Client: A tyrosine on my target, a bacterial Death-on-curing family protein, sits where the helices of a 63-residue minibinder come together.

The target sequence is: MSNIVFIPKDIILYSHDQLIQLYGGSSGIRDIKLLESALEQPKATFGGTYLHDTIFKMAATYGFHLCNNHPFIDGNKRISLVAMDIFLQRNGYEIVATEKETYKTIMQLSTGNLSKEQLTSWLLENTKSV

The starting binder is: MKPISDDFTEDEKKQILRALQFMDNLPSFTGVDVNDNLLDEEEYKKTMKKIEEAKEEIKKYLQ

How should I read the mutations?

Consultant: Every structure and every change in binding here is a computed prediction, and none is a measurement. Each design is compared with the reference, meaning the best so far. At the start, the binder's first helix supplies much of the interface, and that tyrosine, target Tyr23, meets binder Met23, Asp24, Thr30 and Ile51.

Client: What does R18Y do in the first helix?

Consultant: It brings a large predicted loss. Binder Arg18 rests against target Gln89, but the tyrosine version cannot be placed reliably on the target, so the cause is uncertain.

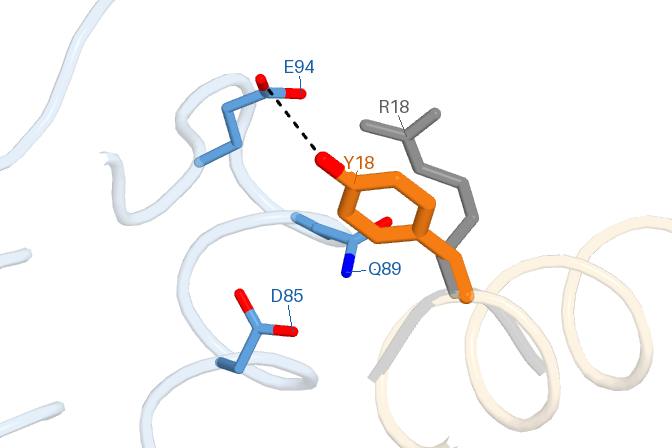
R18Y is shown with the old side chain in gray, the new one in orange, and target Asp85, Gln89 and Glu94 in blue. Throughout, dashed lines are the polar contacts of just the one model drawn; only those that persist from model to model count as bonds in the text.

Client: What about G31A in the second helix with T47R in the third?

Consultant: Computed binding goes up, and this design becomes the reference. Position 31 makes no lasting contact either way. Binder Thr47 only grazes target Leu22, whereas Arg47 lies against target Tyr23 and hydrogen-bonds to its backbone. That reach may outweigh repulsion from nearby target Arg78, though this design alone cannot separate the mutations.

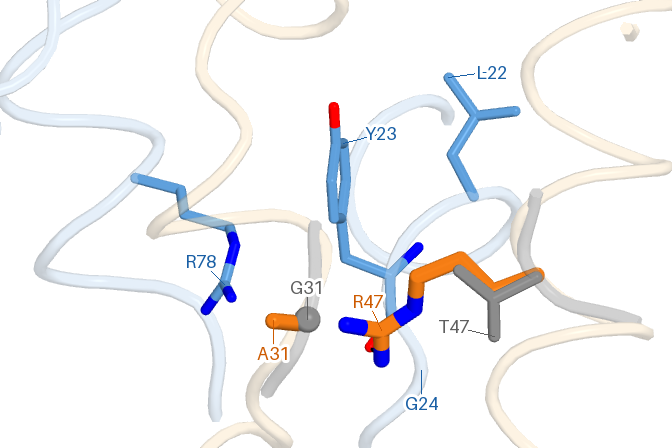
T47R and G31A are shown with target Leu22, Tyr23 and Arg78.

Client: And K2F in the opening loop with F22I in the first helix?

Consultant: The pair is expected to reduce affinity sharply. Binder Phe2 touches target Gln18 but lacks the lysine's salt bridge to target Asp17 and its backbone hydrogen bonds. Binder Ile22 meets target Asp85 instead of Leu81, Ile95 and Thr102. Either mutation could be responsible.

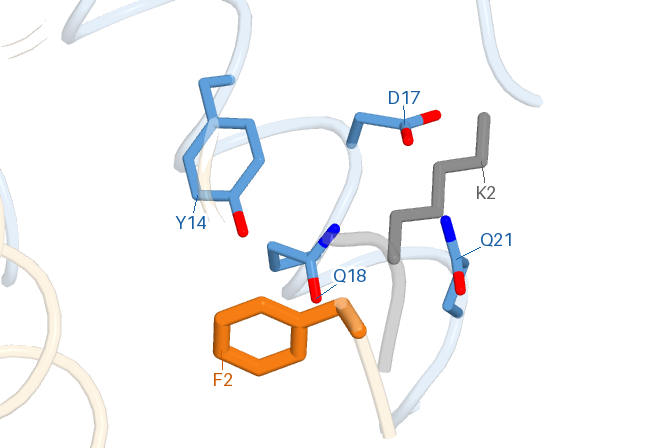
K2F appears with target Tyr14, Asp17 and Gln18.

Client: How does F22P fare?

Consultant: Computed binding drops steeply. No dependable bound arrangement emerges, so the new contacts are unknown. Proline removes the ring that meets target Leu81 and Ile95, and may also distort the helix.

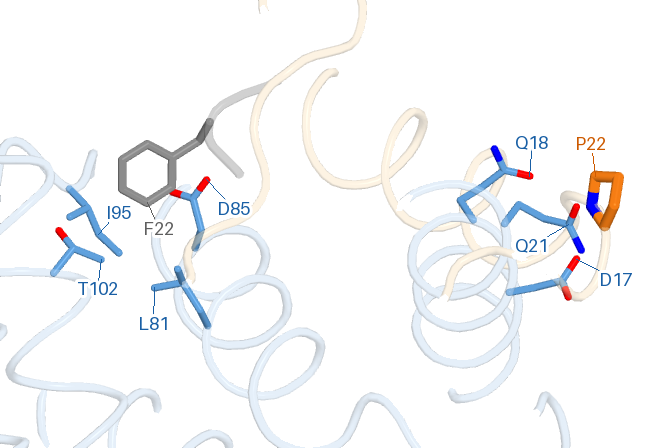
F22P is laid onto the earlier design's pose, with target Leu81, Ile95 and Thr102.

Client: What happens with F29L in the second helix?

Consultant: The predicted loss is large. Leucine keeps target Tyr103 and Ile106 and the backbone hydrogen bond to target Arg78, but no longer lies against that arginine. A flat ring probably suits it better, and new contacts from binder Arg18 do not compensate.

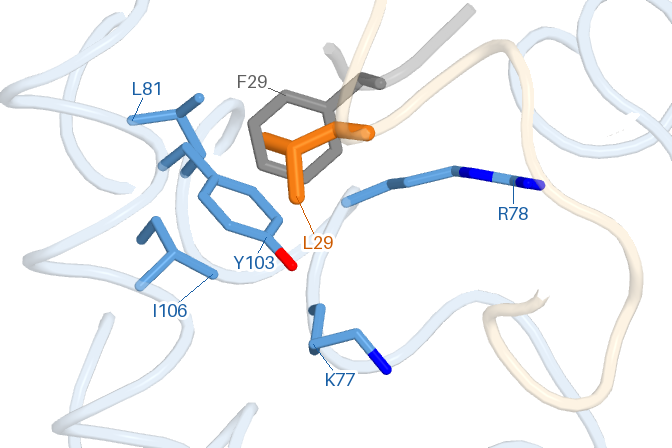
F29L is shown among target Arg78, Tyr103 and Ile106.

Client: And E12Y, early in the first helix?

Consultant: It is expected to reduce affinity greatly. Tyrosine adds contact with target Pro8 and a hydrogen bond to the backbone of target Phe6, but gives up the salt bridge to target Arg90. Binder Asp11 takes over that pairing, so the accompanying loss of binder Lys2's polar contacts may matter too.

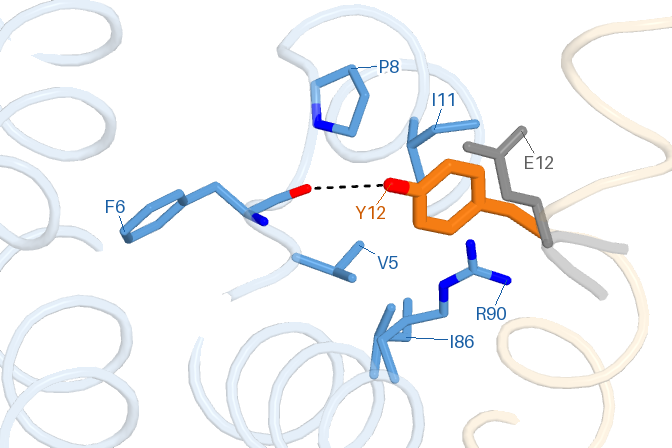
E12Y appears with target Phe6, Pro8, Ile11 and Arg90.

Client: What does F8L do in the opening loop?

Consultant: Computed binding goes far down. Binder Phe8 spans target Asp10, Ile11 and Tyr14, while leucine reaches only the tyrosine. Binder Lys2 again loses its polar contacts, suggesting that the ring helps position the loop.

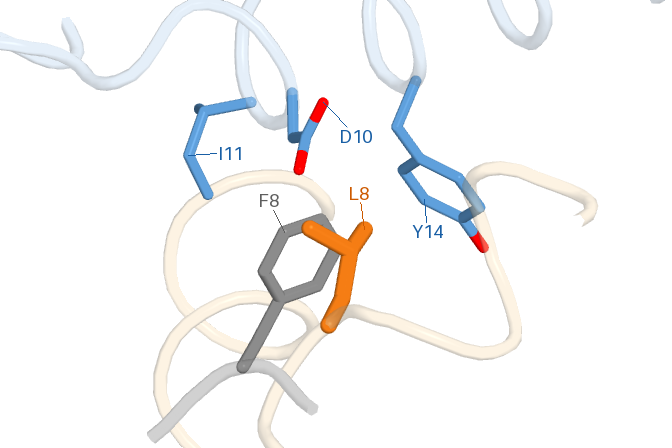
F8L is shown beside target Asp10, Ile11 and Tyr14.

Client: How about L20V in the first helix?

Consultant: That gives a large predicted loss. Binder Leu20 nestles against target Gln18 and Leu19, while valine merely brushes target Leu22. It seems too short to fill the space, and is also less favorable in helices.

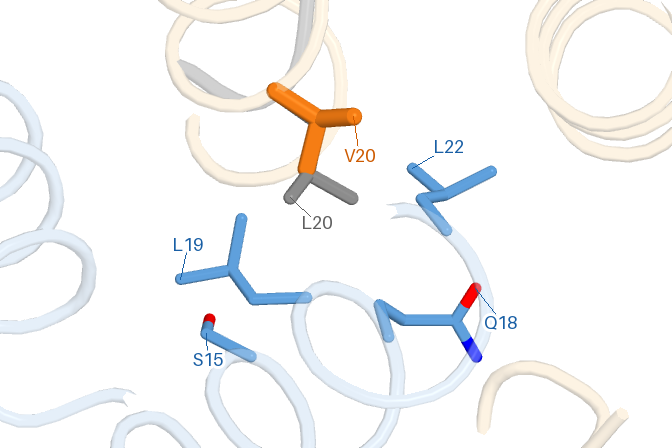
L20V appears with target Gln18, Leu19 and Leu22.

Client: And M23F, a turn further along?

Consultant: It is expected to enhance affinity, and it joins the reference. Binder Phe23 keeps methionine's packing against target Tyr23, Arg78, Leu81 and Val82, and adds target Leu19. The ring probably fills this largely hydrophobic hollow better. Backbone hydrogen bonds also shift, disappearing at binder positions 23 and 29 and appearing at 33 and 34.

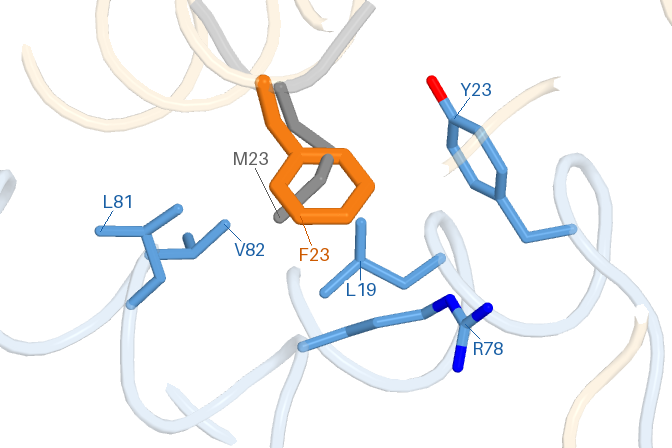
M23F is shown among target Leu19, Tyr23, Arg78, Leu81 and Val82.

Client: What about V34D with D36G, in the loop after the second helix?

Consultant: Together they give a predicted loss. Binder Asp34 gains a salt bridge to target Arg78, but puts negative charge beside target Asp74, which valine simply touches. Binder Gly36 loses the salt bridge to target Lys77 and contact with target Met107. Either cost could explain the result.

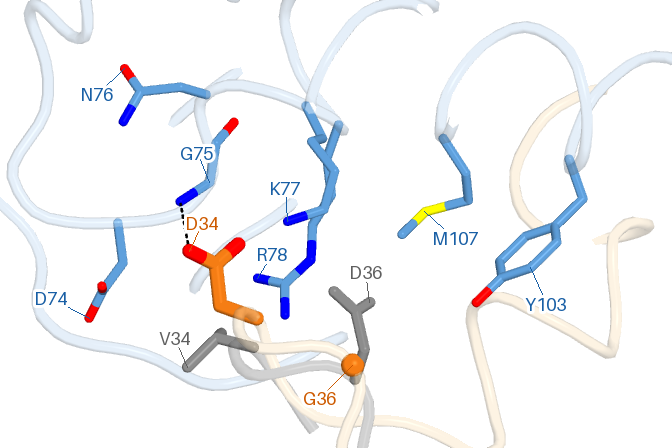
V34D and D36G appear with target Asp74, Lys77, Arg78 and Met107.

Client: What does M1T do at the binder's tip?

Consultant: Computed binding goes down. Methionine lies against target Gln18, which the shorter threonine hardly reaches, so even this terminal contact may contribute.

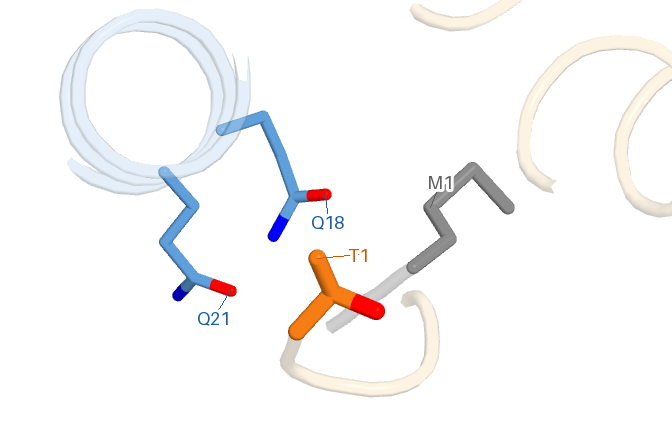
M1T is shown with target Gln18 and Gln21, the old binder laid onto the new pose.

Client: And R47T?

Consultant: This reversal is expected to reduce affinity, so binder Arg47 stays. Threonine gives up the packing and hydrogen bond at target Tyr23. Because binder Ala31 remains, this comparison isolates a benefit from the arginine.

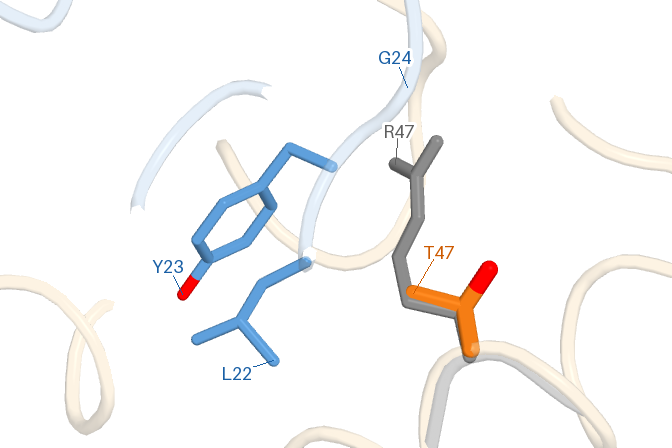
R47T appears beside target Leu22, Tyr23 and Gly24.

Client: How does L20R fare?

Consultant: It brings a predicted loss. Arginine only skims target Gln18, Leu19 and Leu22, and binder Lys2 and Lys50 lose hydrogen bonding. Taken with valine, this suggests that leucine's shape matters more than length alone.

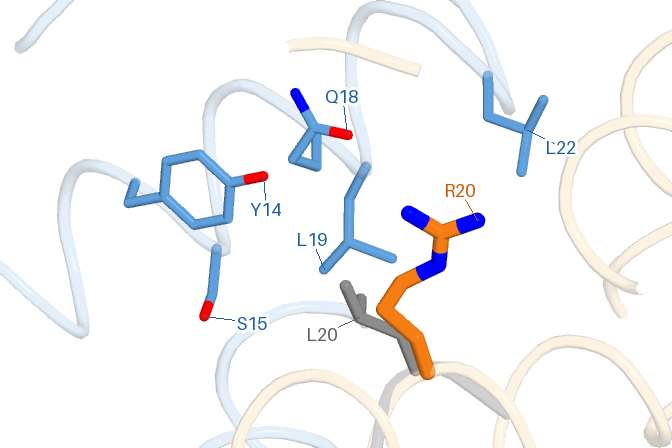
L20R is shown with target Gln18, Leu19 and Leu22.

Client: What about D24L at the end of the first helix?

Consultant: There is a predicted gain, and the mutation enters the reference. Binder Asp24 hydrogen-bonds to target Tyr23, whereas leucine rests against it. Covering the ring with a nonpolar group may be worth more than a bond that requires pulling water away from a charge.

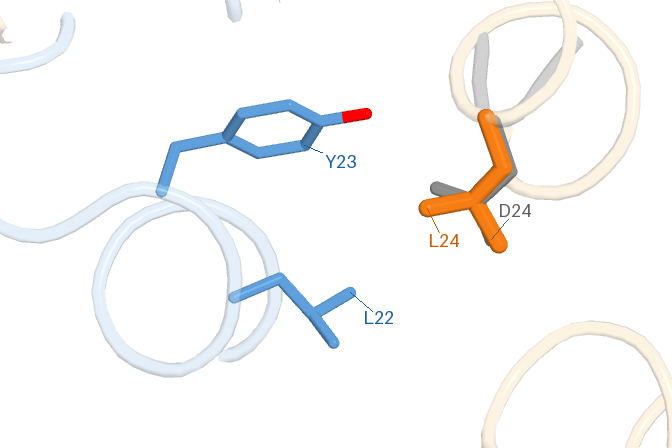
D24L appears beside target Leu22 and Tyr23.

Client: And V32E, just past the second helix?

Consultant: Computed binding falls. Both side chains make only glancing contact near target Tyr103, which explains little. The cost may be indirect, as binder Phe29 slips off target Arg78 and binder Asp36 leaves target Met107.

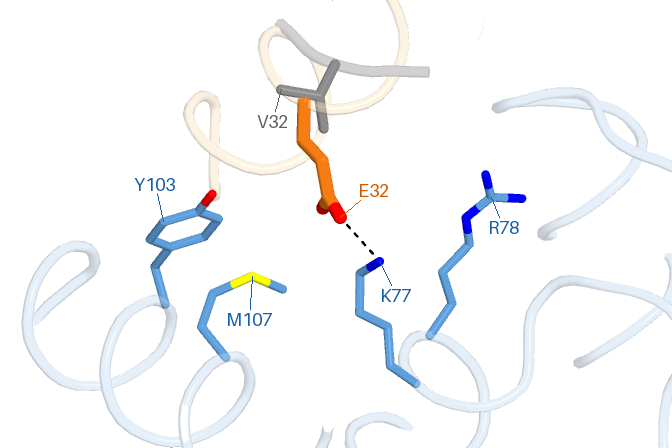
V32E is shown with target Lys77, Arg78, Tyr103 and Met107.

Client: What happens with A19L in the middle of the first helix?

Consultant: A large loss is predicted. Leucine keeps alanine's contacts with target Asp85 and Ile86 and reaches target Gln89, but binder Gln15 loses its hold on that glutamine. The extra bulk probably disturbs a close fit.

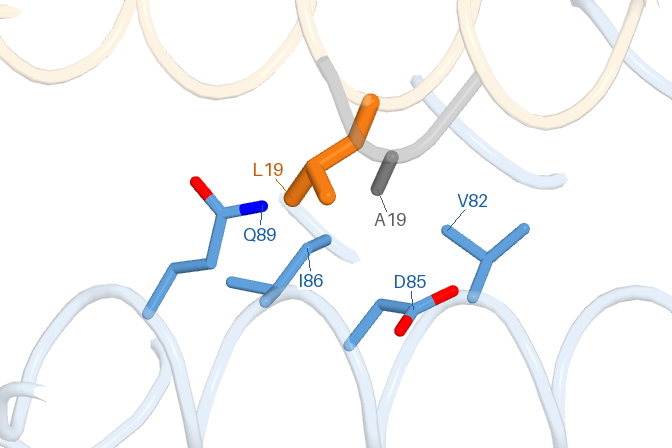
A19L appears among target Asp85, Ile86 and Gln89.

Client: How about I16V, a turn earlier?

Consultant: Computed binding is about the same, and the reference stands. Both residues sit against target Ile11 and Tyr14, so isoleucine's extra carbon seems dispensable.

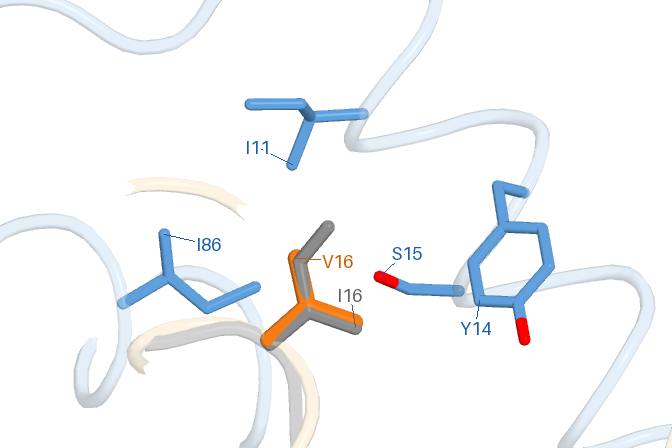
I16V is shown with target Ile11 and Tyr14.

Client: And S28N in the second helix?

Consultant: Expected affinity is essentially unchanged, so serine stays. Either small polar side chain leans on target Tyr103.

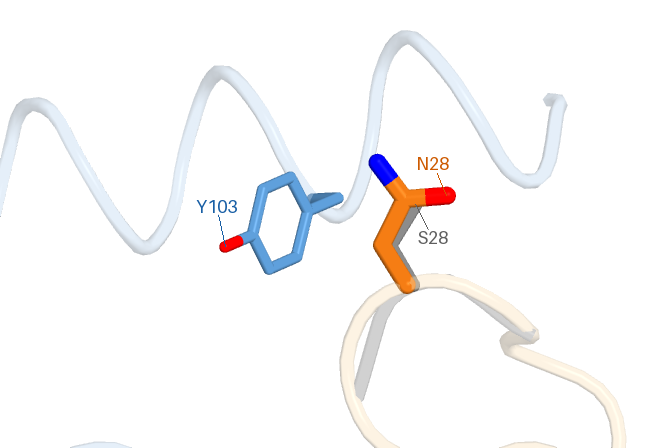
S28N appears beside target Tyr103.

Client: What do A19N and T30V do together?

Consultant: They are expected to reduce affinity. Binder Asn19 adds hydrogen bonds to target Asp85, but binder Gln15 loses its packing against target Gln89, and binder Glu12 loses its salt bridge. Binder position 30 scarcely meets target Tyr23 either way. Crowding at position 19 would fit A19L, though the mutations are not separated here.

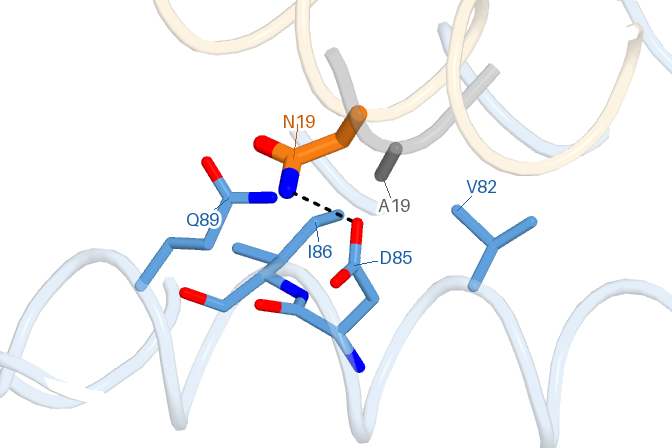
A19N is shown among target Asp85, Ile86 and Gln89.

Client: Which design comes out best overall?

Consultant: The one carrying M23F, D24L, G31A and T47R, with a large predicted gain over the start and a confidently modelled interface.

Its sequence is: MKPISDDFTEDEKKQILRALQFFLNLPSFTAVDVNDNLLDEEEYKKRMKKIEEAKEEIKKYLQ

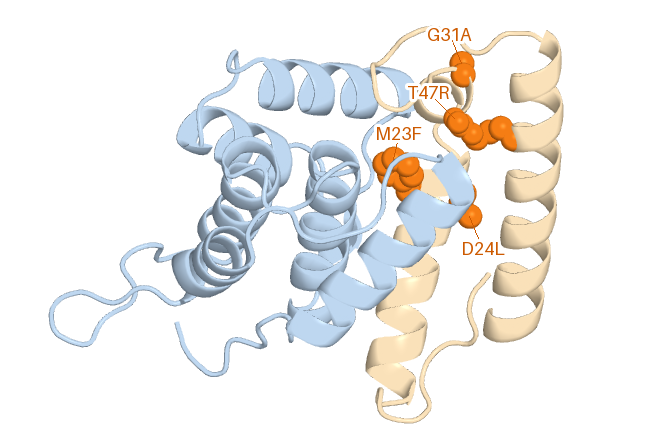
The whole final complex shows the target in pale blue, the binder in pale orange, and side chains that differ from the start as orange spheres.

Client: So what does this target want from a binder?

Consultant: The predictions favor close packing around target Tyr23: an aromatic ring at binder position 23, leucine at 24, and arginine at 47 reaching the tyrosine's backbone. Along the binder's first helix, they favor a small alanine at 19, leucine at 20, and keeping phenylalanine at 22 against target Leu81 and Ile95. Binder positions 8 and 29 do better with phenylalanine than leucine, apparently because the ring covers more surface.

Around that core, the favored design pairs binder Lys2, Glu12 and Asp36 with target Asp17, Arg90 and Lys77, respectively, and retains binder Met1 and Arg18. Conservative swaps at binder positions 16 and 28 make little computed difference. The predictions argue against bulk at 19, a shorter or charged residue at 20, proline at 22, glutamate at 32, and new hydrogen bonds that come at the expense of existing packing and salt bridges.